Scientist: The target is a protein-tyrosine-phosphatase from Bacteroidota.

Target sequence: MIHVLFVCLGNICRSPVAEGVFRKLVEDAGLSDAIQCDSAGTASYHIGNLPDRRMRQVAAQNGIQLIHKSRKLNGDDFYTFDYILAMDEINFDDIRNQSYRSSGFFYPEDRLFLYREFDPVQDGSSDVPDPYYEDISVFEDVFRMVERCGVQFLEFLIQKNQLKQ

Starting binder sequence: MKELIEKTYRNFFEALEQAKRELTEEELEKILEKTIKGFKINLKNRMKKAEKQGKSEEEKLRVFYRTFRRFVIRFQFSAPKVKKRKAQ

This is the structural model for those sequences.
Amino acid sequence: MIHVLFVCLGNICRSPVAEGVFRKLVEDAGLSDAIQCDSAGTASYHIGNLPDRRMRQVAAQNGIQLIHKSRKLNGDDFYTFDYILAMDEINFDDIRNQSYRSSGFFYPEDRLFLYREFDPVQDGSSDVPDPYYEDISVFEDVFRMVERCGVQFLEFLIQKNQLKQ
Amino acid sequence: MKELIEKTYRNFFEALEQAKRELTEEELEKILEKTIKGFKINLKNRMKKAEKQGKSEEEKLRVFYRTFRRFVIRFQFSAPKVKKRKAQ
């Protein structure tokens, strides 16, 4: 079983939709018995909340129900998860720092990625933008970004772990 | 960090050997030309930025590692998917 964790700041916009999209991609590939995923936030602002209504609406329009309740990234996550995907550079640095504070070791460099490393679209940014203070069009852009990244990341896991579809 | 870069180089070589078995020489040359060109440009730009920001040698080595692993990922996805293996 491969465990995947998506991480952003608040765990209500970017990482929940990344999780929901990726879970559907895994299910559609017939790989639910091999790959599981979750999401978490680097901050505590929204613990216990459903994803942002606007993100839930965009996901629902694309056939994906987001039911994950926000939680904070914790020390056990660094032992439970095989891969951690950061939504932006700040999230990436926060994950590395929390791993070091928790255990005295950085999370393995080859198991921690910026999610957009898997984005075939190159627009000059490595970040999935935070849509929280933005128009609904940015929520739609985030959805499409995590969809593109999810497709490529699933292929990466299949090849690296020699998974059968 | 140097160990991760060496591992990434070995991963690239393995991906290259697999691509040689599955693609024509012309297909492989086109993919390599495109992805290597992108890698060279991205690496140059990111190293210039790291120098301008005063990044340490360890930080610059990490920039190289992440740029190189992204190149290897893109090479793997630019090669035609192994449709024969998916049918088996």
């Amino acid at each position: 079983m491969i465990h995947v964790l998506f991480v952003c700041l608040g765990n209500i916009c970017r990482s929940p939709v990344a999780e929901g999209v990726f879970r559907k991609l895994v299910e559609d590939a017939g790989l639910s018995d091999a790959i599981q995923c979750d999401s978490a936030g680097t901050a505590s602002y929204h613990i216990g909340n459903l994803p942002d209504r606007r993100m839930r609406q965009v996901a629902a329009q694309n056939g994906i129900q987001l039911i994950h309740k926000s939680r904070k990234l914790n020390g056990d996550d660094f032992y439970t998860f095989d891969y951690i995907l950061a939504m932006d550079e700040i999230n990436f640095d926060d994950i590395r720092n929390q791993s070091y504070r928790s255990s005295g070791f950085f999370y393995p460099e080859d198991r921690l990625f910026l999610y957009r490393e898997f984005d075939p679209v190159q627009d000059g940014s490595s970040d999935v933008p935070d849509p929280y203070y933005e128009d609904i069009s940015v929520f739609e852009d985030v959805f499409r970004m995590v969809e593109r990244c999810g497709v490529q990341f699933l292929e990466f896991l299949i090849q690296k772990n020699q998974l059968k579809q | 960090m140097k160990e991760l870069i060496e591992k990434t180089y070995r991963n690239f070589f393995e991906a290259l050997e697999q691509a040689k078995r599955e693609l024509t020489e012309e297909e492989l040359e086109k993919i390599l030309e495109k992805t290597i060109k992108g890698f060279k440009i991205n690496l140059k730009n990111r190293m210039k930025k790291a120098e301008k920001q005063g990044k340490s040698e360890e930080e610059k080595l990490r920039v190289f590692y992440r740029t190189f692993r992204r190149f290897v990922i893109r090479f793997q996805f630019s090669a035609p998917k192994v449709k024969k293996r998916k049918a088996q």

All structures and effects on binding here are computed, not measured, and reflect how a structure prediction model judges the interface.

In the binder's third helix, Phe77 rests against the target's Gln152, Glu155 and Phe156. What does F77L do?

Colleague: It ranks better than the start and becomes the reference. Leu77 touches the same residues, so an aromatic ring seems unnecessary on this target helix. Elsewhere, binder Asn42 gains hydrogen bonds to the target's Gln122 and Gly124 backbone, so the benefit may be partly indirect.

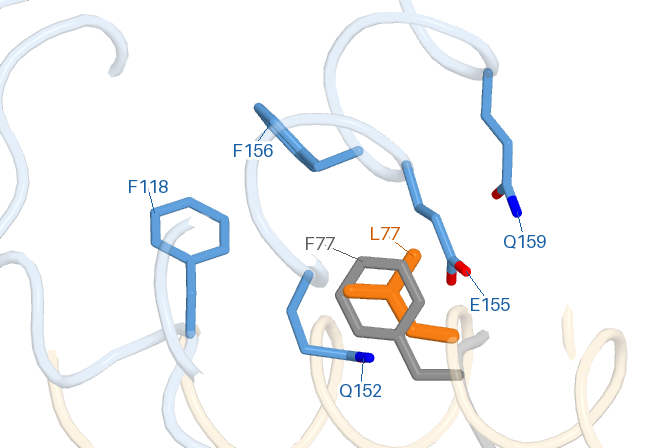
F77L, with the old side chain gray, the new one orange, and target residues including Gln152, Glu155 and Phe156 blue. In every panel, a dashed line is a polar contact in that particular model; a bond that most other predictions lack is treated as absent in the text.

Scientist: Binder Arg62, in the same helix, forms a salt bridge with target Glu109 but lies near the positive target Arg96. What about R62D?

Colleague: The modelled interface deteriorates sharply, so Arg62 stays. Aspartate puts a negative charge beside Glu109, probably turning attraction into repulsion.

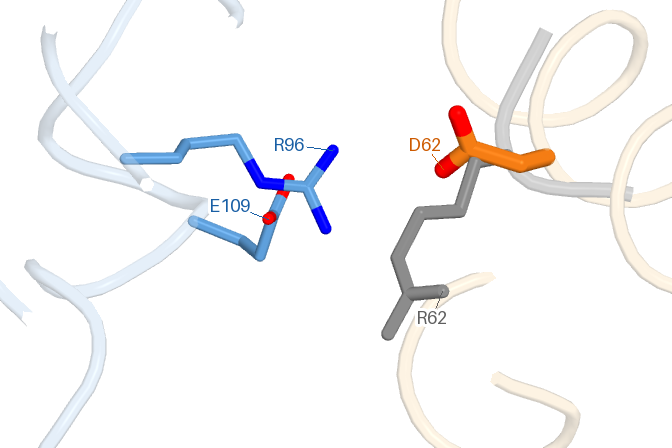
R62D beside target Arg96 and Glu109.

Scientist: Further along, binder Arg74 touches target Pro120 and hydrogen-bonds to target Gln152. How does R74Q fare?

Colleague: It outperforms the reference in silico by a wide margin and is carried forward. Gln74 keeps the bond to Gln152 and adds one to the target's Glu117 backbone. A shorter, neutral amide, able to donate and accept hydrogen bonds, appears well suited to linking these sites.

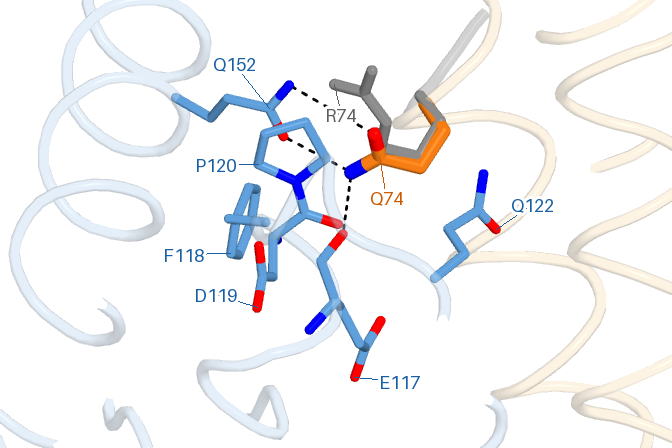
R74Q among target residues including Glu117, Pro120 and Gln152.

Scientist: A turn away, binder Arg70 hydrogen-bonds to the target backbone at Arg116, Val121 and Ser125, touches Glu117 and sits near Arg116's positive charge. What happens with R70D?

Colleague: That design ranks far worse and is dropped. Asp70 retains only the Glu117 contact, and binder Gln74 loses its bond to target Gln152. Aspartate is short and cannot donate hydrogen bonds to backbone carbonyls, which likely leaves this target loop unanchored.

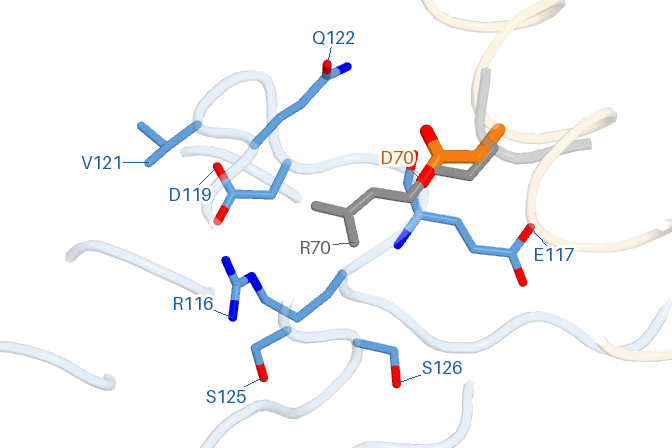
R70D with target residues including Arg116, Glu117, Val121 and Ser125.

Scientist: Binder Gln74 links the target's Glu117 backbone and Gln152. What is the call on Q74V?

Colleague: It is predicted to be deleterious, so glutamine remains. Valine leans on target Gln122, but its side chain cannot hydrogen-bond. New contacts nearby, including binder Gln76 with target Gln159, apparently fail to make up for the lost link.

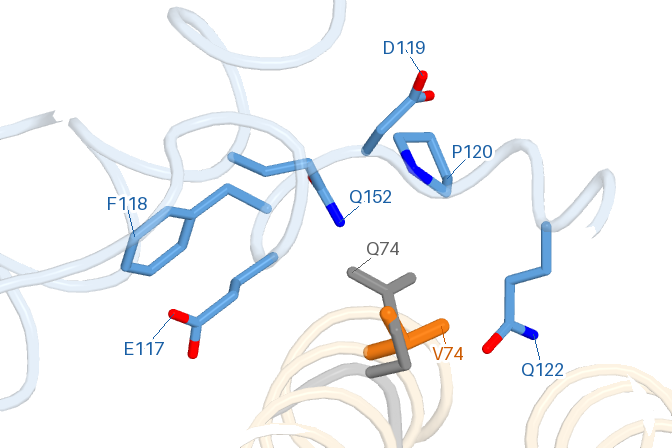
Q74V with target residues including Glu117, Gln122 and Gln152.

Scientist: In the second helix, binder Arg46 forms a salt bridge with target Glu89 and touches target Ser126. And R46Q?

Colleague: The modelled interface improves, making this the reference. Gln46 hydrogen-bonds to the target's Gly124 backbone and Ser126, while binder Arg66 gains contact with target Leu114. Engaging that loop directly may be worth more than the original charge pair.

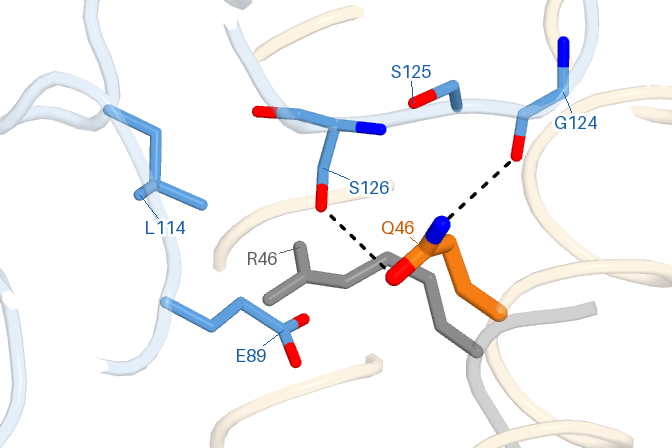
R46Q with target residues including Glu89, Gly124 and Ser126.

Scientist: Binder Glu51, also in the second helix, has no consistent contact with the target. What does E51K do?

Colleague: It is predicted to be neutral and is not kept. Lysine finds no lasting partner either, so the reversed charge is probably too remote to matter.

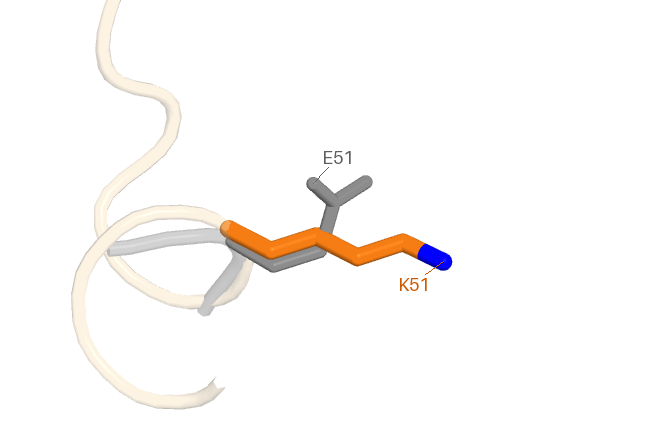
E51K, with no target residue near enough to draw.

Scientist: Binder Lys84, late in the third helix, has no stable target partner. How about K84R?

Colleague: It ranks about the same, and lysine stays. Arginine preserves the charge and only grazes target Glu155, apparently adding little.

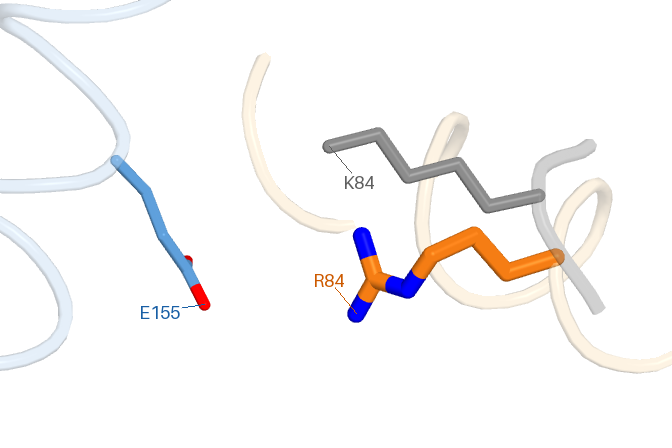
K84R near target Glu155.

Scientist: Binder Ile41, in the second helix, brushes the target's Gln122, Asp123 and Gly124. What follows from I41T?

Colleague: The modelled interaction is essentially unchanged, and the reference stands. The smaller, more polar threonine skims the same residues, suggesting that this position relies little on hydrophobic contact with the target.

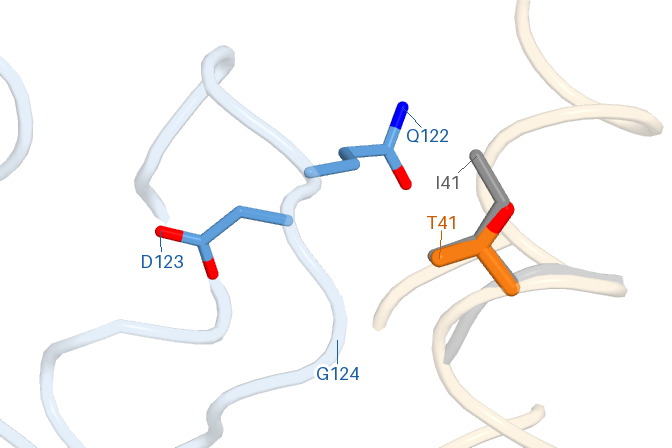
I41T beside target Gln122, Asp123 and Gly124.

Scientist: In the third helix, binder Tyr65 lies against target Glu109. What about Y65F?

Colleague: It performs on a par with the reference in silico and is not adopted. Phenylalanine makes the same contact, so the hydroxyl looks dispensable.

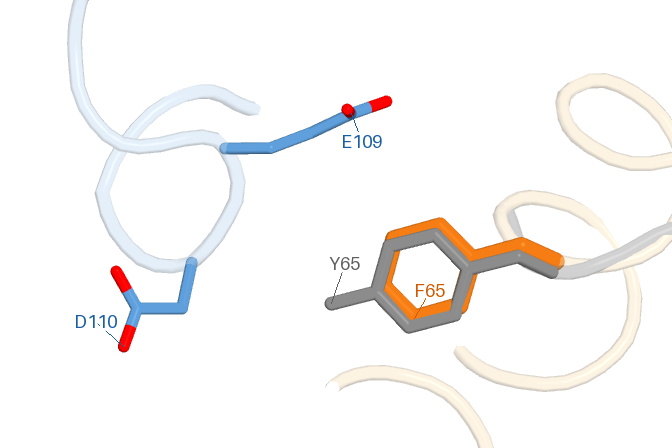
Y65F beside target Glu109 and Asp110.

Scientist: Binder Arg69, a turn along, hydrogen-bonds to the target backbone at Glu109 and Leu112, touches Phe113 and forms a salt bridge with Glu117. How does R69E do?

Colleague: The modelled interaction gets much weaker, so Arg69 is retained. Glutamate loses all those contacts and sets a negative charge near target Glu117. Binder Tyr65 and Arg66 also lose contacts. Both repulsion and the missing hydrogen-bond donors probably contribute, though this substitution cannot separate them.

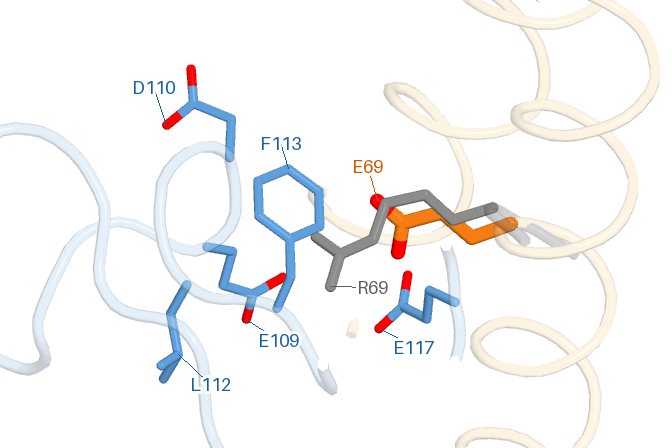
R69E with target residues including Glu109, Leu112, Phe113 and Glu117.

Scientist: Back at binder Gln74, bonded to the target's Glu117 backbone and Gln152, what does Q74K give?

Colleague: A design that underperforms in silico and is set aside. Lysine bonds instead to the target's Pro120 backbone and touches Gln122. Arginine, valine and lysine all lack glutamine's bond to Glu117, which suggests that this position rewards a particular hydrogen-bond geometry over positive charge or hydrophobicity.

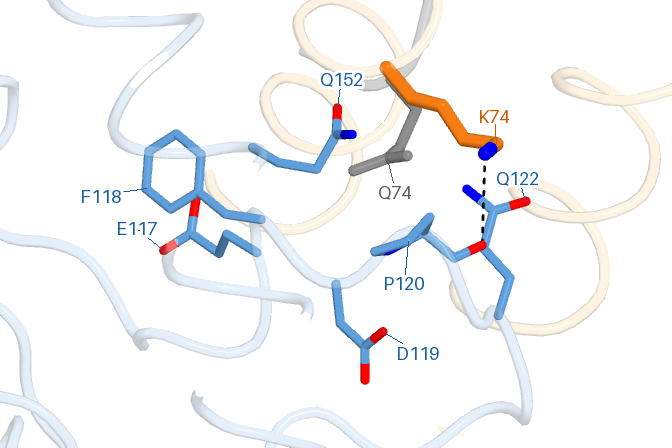
Q74K with target residues including Glu117, Pro120, Gln122 and Gln152.

Scientist: Met1, in the loop that begins the binder, makes glancing contact with target Glu109. And M1V?

Colleague: The ranking hardly moves, so methionine stays. Valine meets Glu109 just as lightly, and probably neither side chain contributes much.

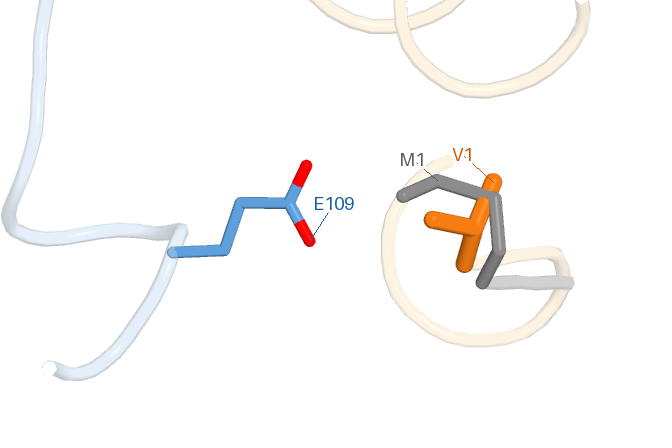
M1V near target Glu109.

Scientist: Binder Pro80, in the third helix, only just reaches target Gln159. What happens with P80L?

Colleague: It is predicted to be beneficial and joins the reference. Leu80 settles against the target's Glu155 and Gln159, and binder Lys84 replaces Lys81 in a salt bridge with Glu155. Leucine can cover the hydrocarbon portions of those polar target side chains, and it restores a backbone hydrogen-bond donor that proline lacks. Better packing, a more regular helix or both could explain the gain.

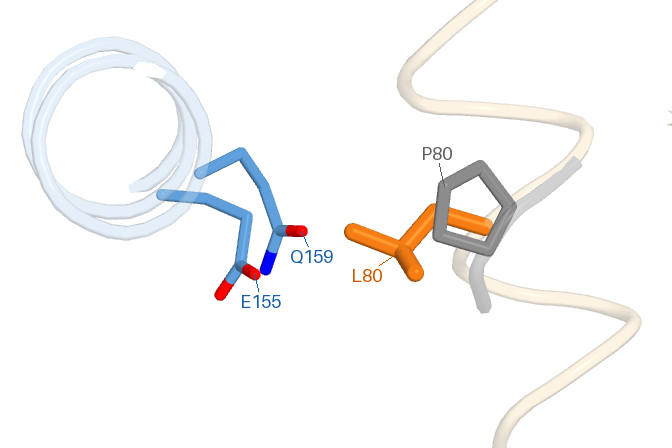
P80L beside target Glu155 and Gln159.

Scientist: Earlier in that helix, binder Arg66 pairs with target Glu89 and lies against target Phe92 and Leu114. How does R66W fare?

Colleague: It ranks worse, so arginine remains. Tryptophan keeps the hydrophobic contacts but loses the salt bridge, and binder Tyr65 loses contact with target Glu109. Although binder Lys55 now pairs with Glu89, position 66 may prefer a flexible chain with a charged tip to a bulky ring.

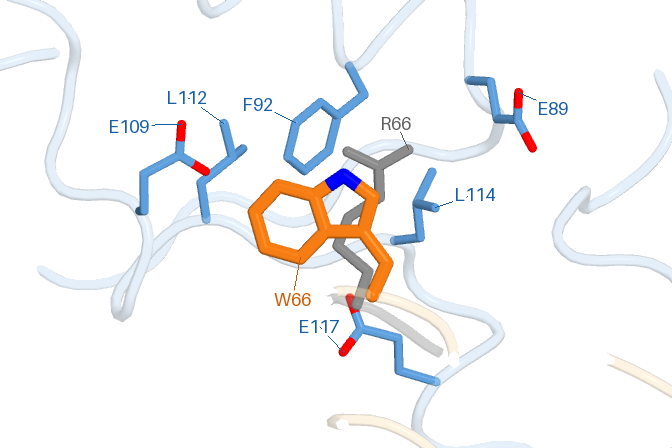
R66W with target residues including Glu89, Phe92 and Leu114.

Scientist: In this reference, binder Arg70 bonds to the target backbone at Arg116, Asp119, Val121 and Ser125, and lies along Arg116 and Glu117. What about R70P?

Colleague: It is predicted to be strongly deleterious and is discarded. Proline touches only Glu117, and binder Asn42, Asn45 and Gln46 lose their contacts with target Gly124. Proline may distort the helix, but since aspartate also ranks far worse, the likely common cause is losing arginine's bonds to the target backbone.

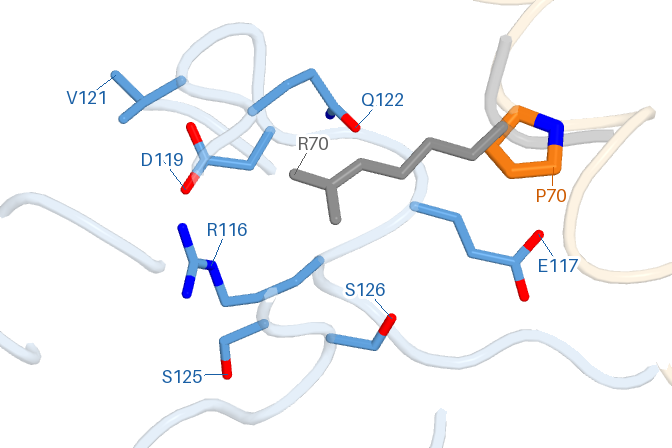
R70P with target residues including Arg116, Glu117, Asp119, Val121 and Ser125.

Scientist: Binder Gly38, in the second helix, lightly contacts target Gln122. What does G38E do?

Colleague: The modelled interface deteriorates, and glycine is kept. Glutamate presses against Gln122, while binder Asn42, Asn45 and Gln46 lose their hold on target Gly124. The added bulk may displace the loop, and a negative charge may suit that acidic stretch poorly.

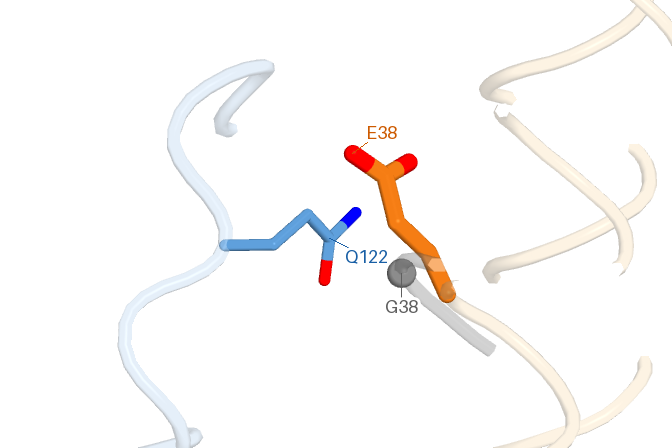
G38E beside target Gln122.

Scientist: A turn along, binder Asn42 hydrogen-bonds to the target's Gln122 and Gly124 backbone. How about N42L?

Colleague: It ranks about level with the reference, which stays as it is. Leucine rests on target Gly124 and Ser125. Binder Asn45 now bonds to the Gly124 backbone, Gln46 switches from there to target Glu89, and binder Arg66 loses its Glu89 salt bridge. These gains and losses plausibly cancel.

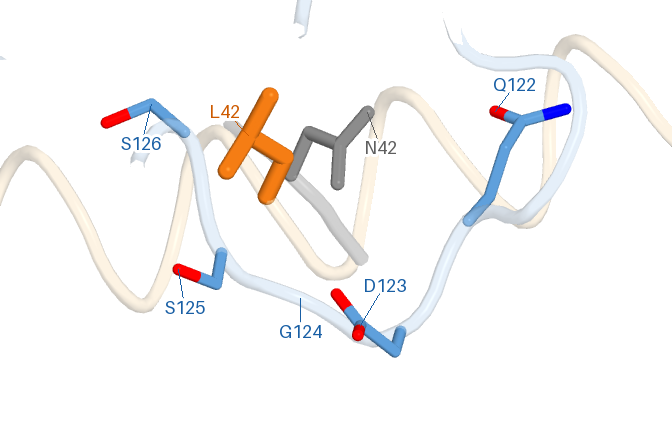
N42L with target residues including Gln122, Gly124 and Ser125.

Scientist: Which design is best overall?

Colleague: The one carrying F77L, R74Q, R46Q and P80L. It ranks far better than the start, and its interface is predicted with confidence.

Final binder sequence: MKELIEKTYRNFFEALEQAKRELTEEELEKILEKTIKGFKINLKNQMKKAEKQGKSEEEKLRVFYRTFRRFVIQFQLSALKVKKRKAQ

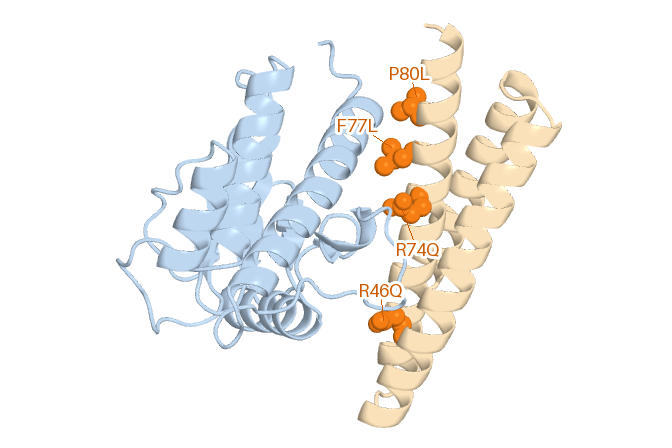
The whole final complex, with the target pale blue, the binder pale orange and side chains that differ from the start as orange spheres.

Scientist: What does this target want from a binder?

Colleague: The predictions favor a helix whose arginines meet the target's acidic side chains and exposed backbone. Binder Arg69 engages target Glu117 and the backbone of Glu109 and Leu112, while binder Arg70 anchors the target stretch from Arg116 to Ser125. Arginine is also preferred to aspartate at binder position 62 and to tryptophan at 66.

Around that core, they favor glutamine at binder position 74, linking target Glu117 and Gln152, and at 46, reaching target Gly124 and Ser126. Leucines at binder positions 77 and 80 suit the target helix bearing Gln152, Glu155 and Gln159. The substitutions tried at binder positions 1, 41, 42, 51, 65 and 84 make little predicted difference.

In the binder, the predictions argue against acidic residues at 62, 69 and 70, proline at 70 or 80, and glutamate in place of Gly38. Nor do they reward positive charge everywhere: at 46 and 74, a neutral amide placed to hydrogen-bond with the target backbone ranks above arginine.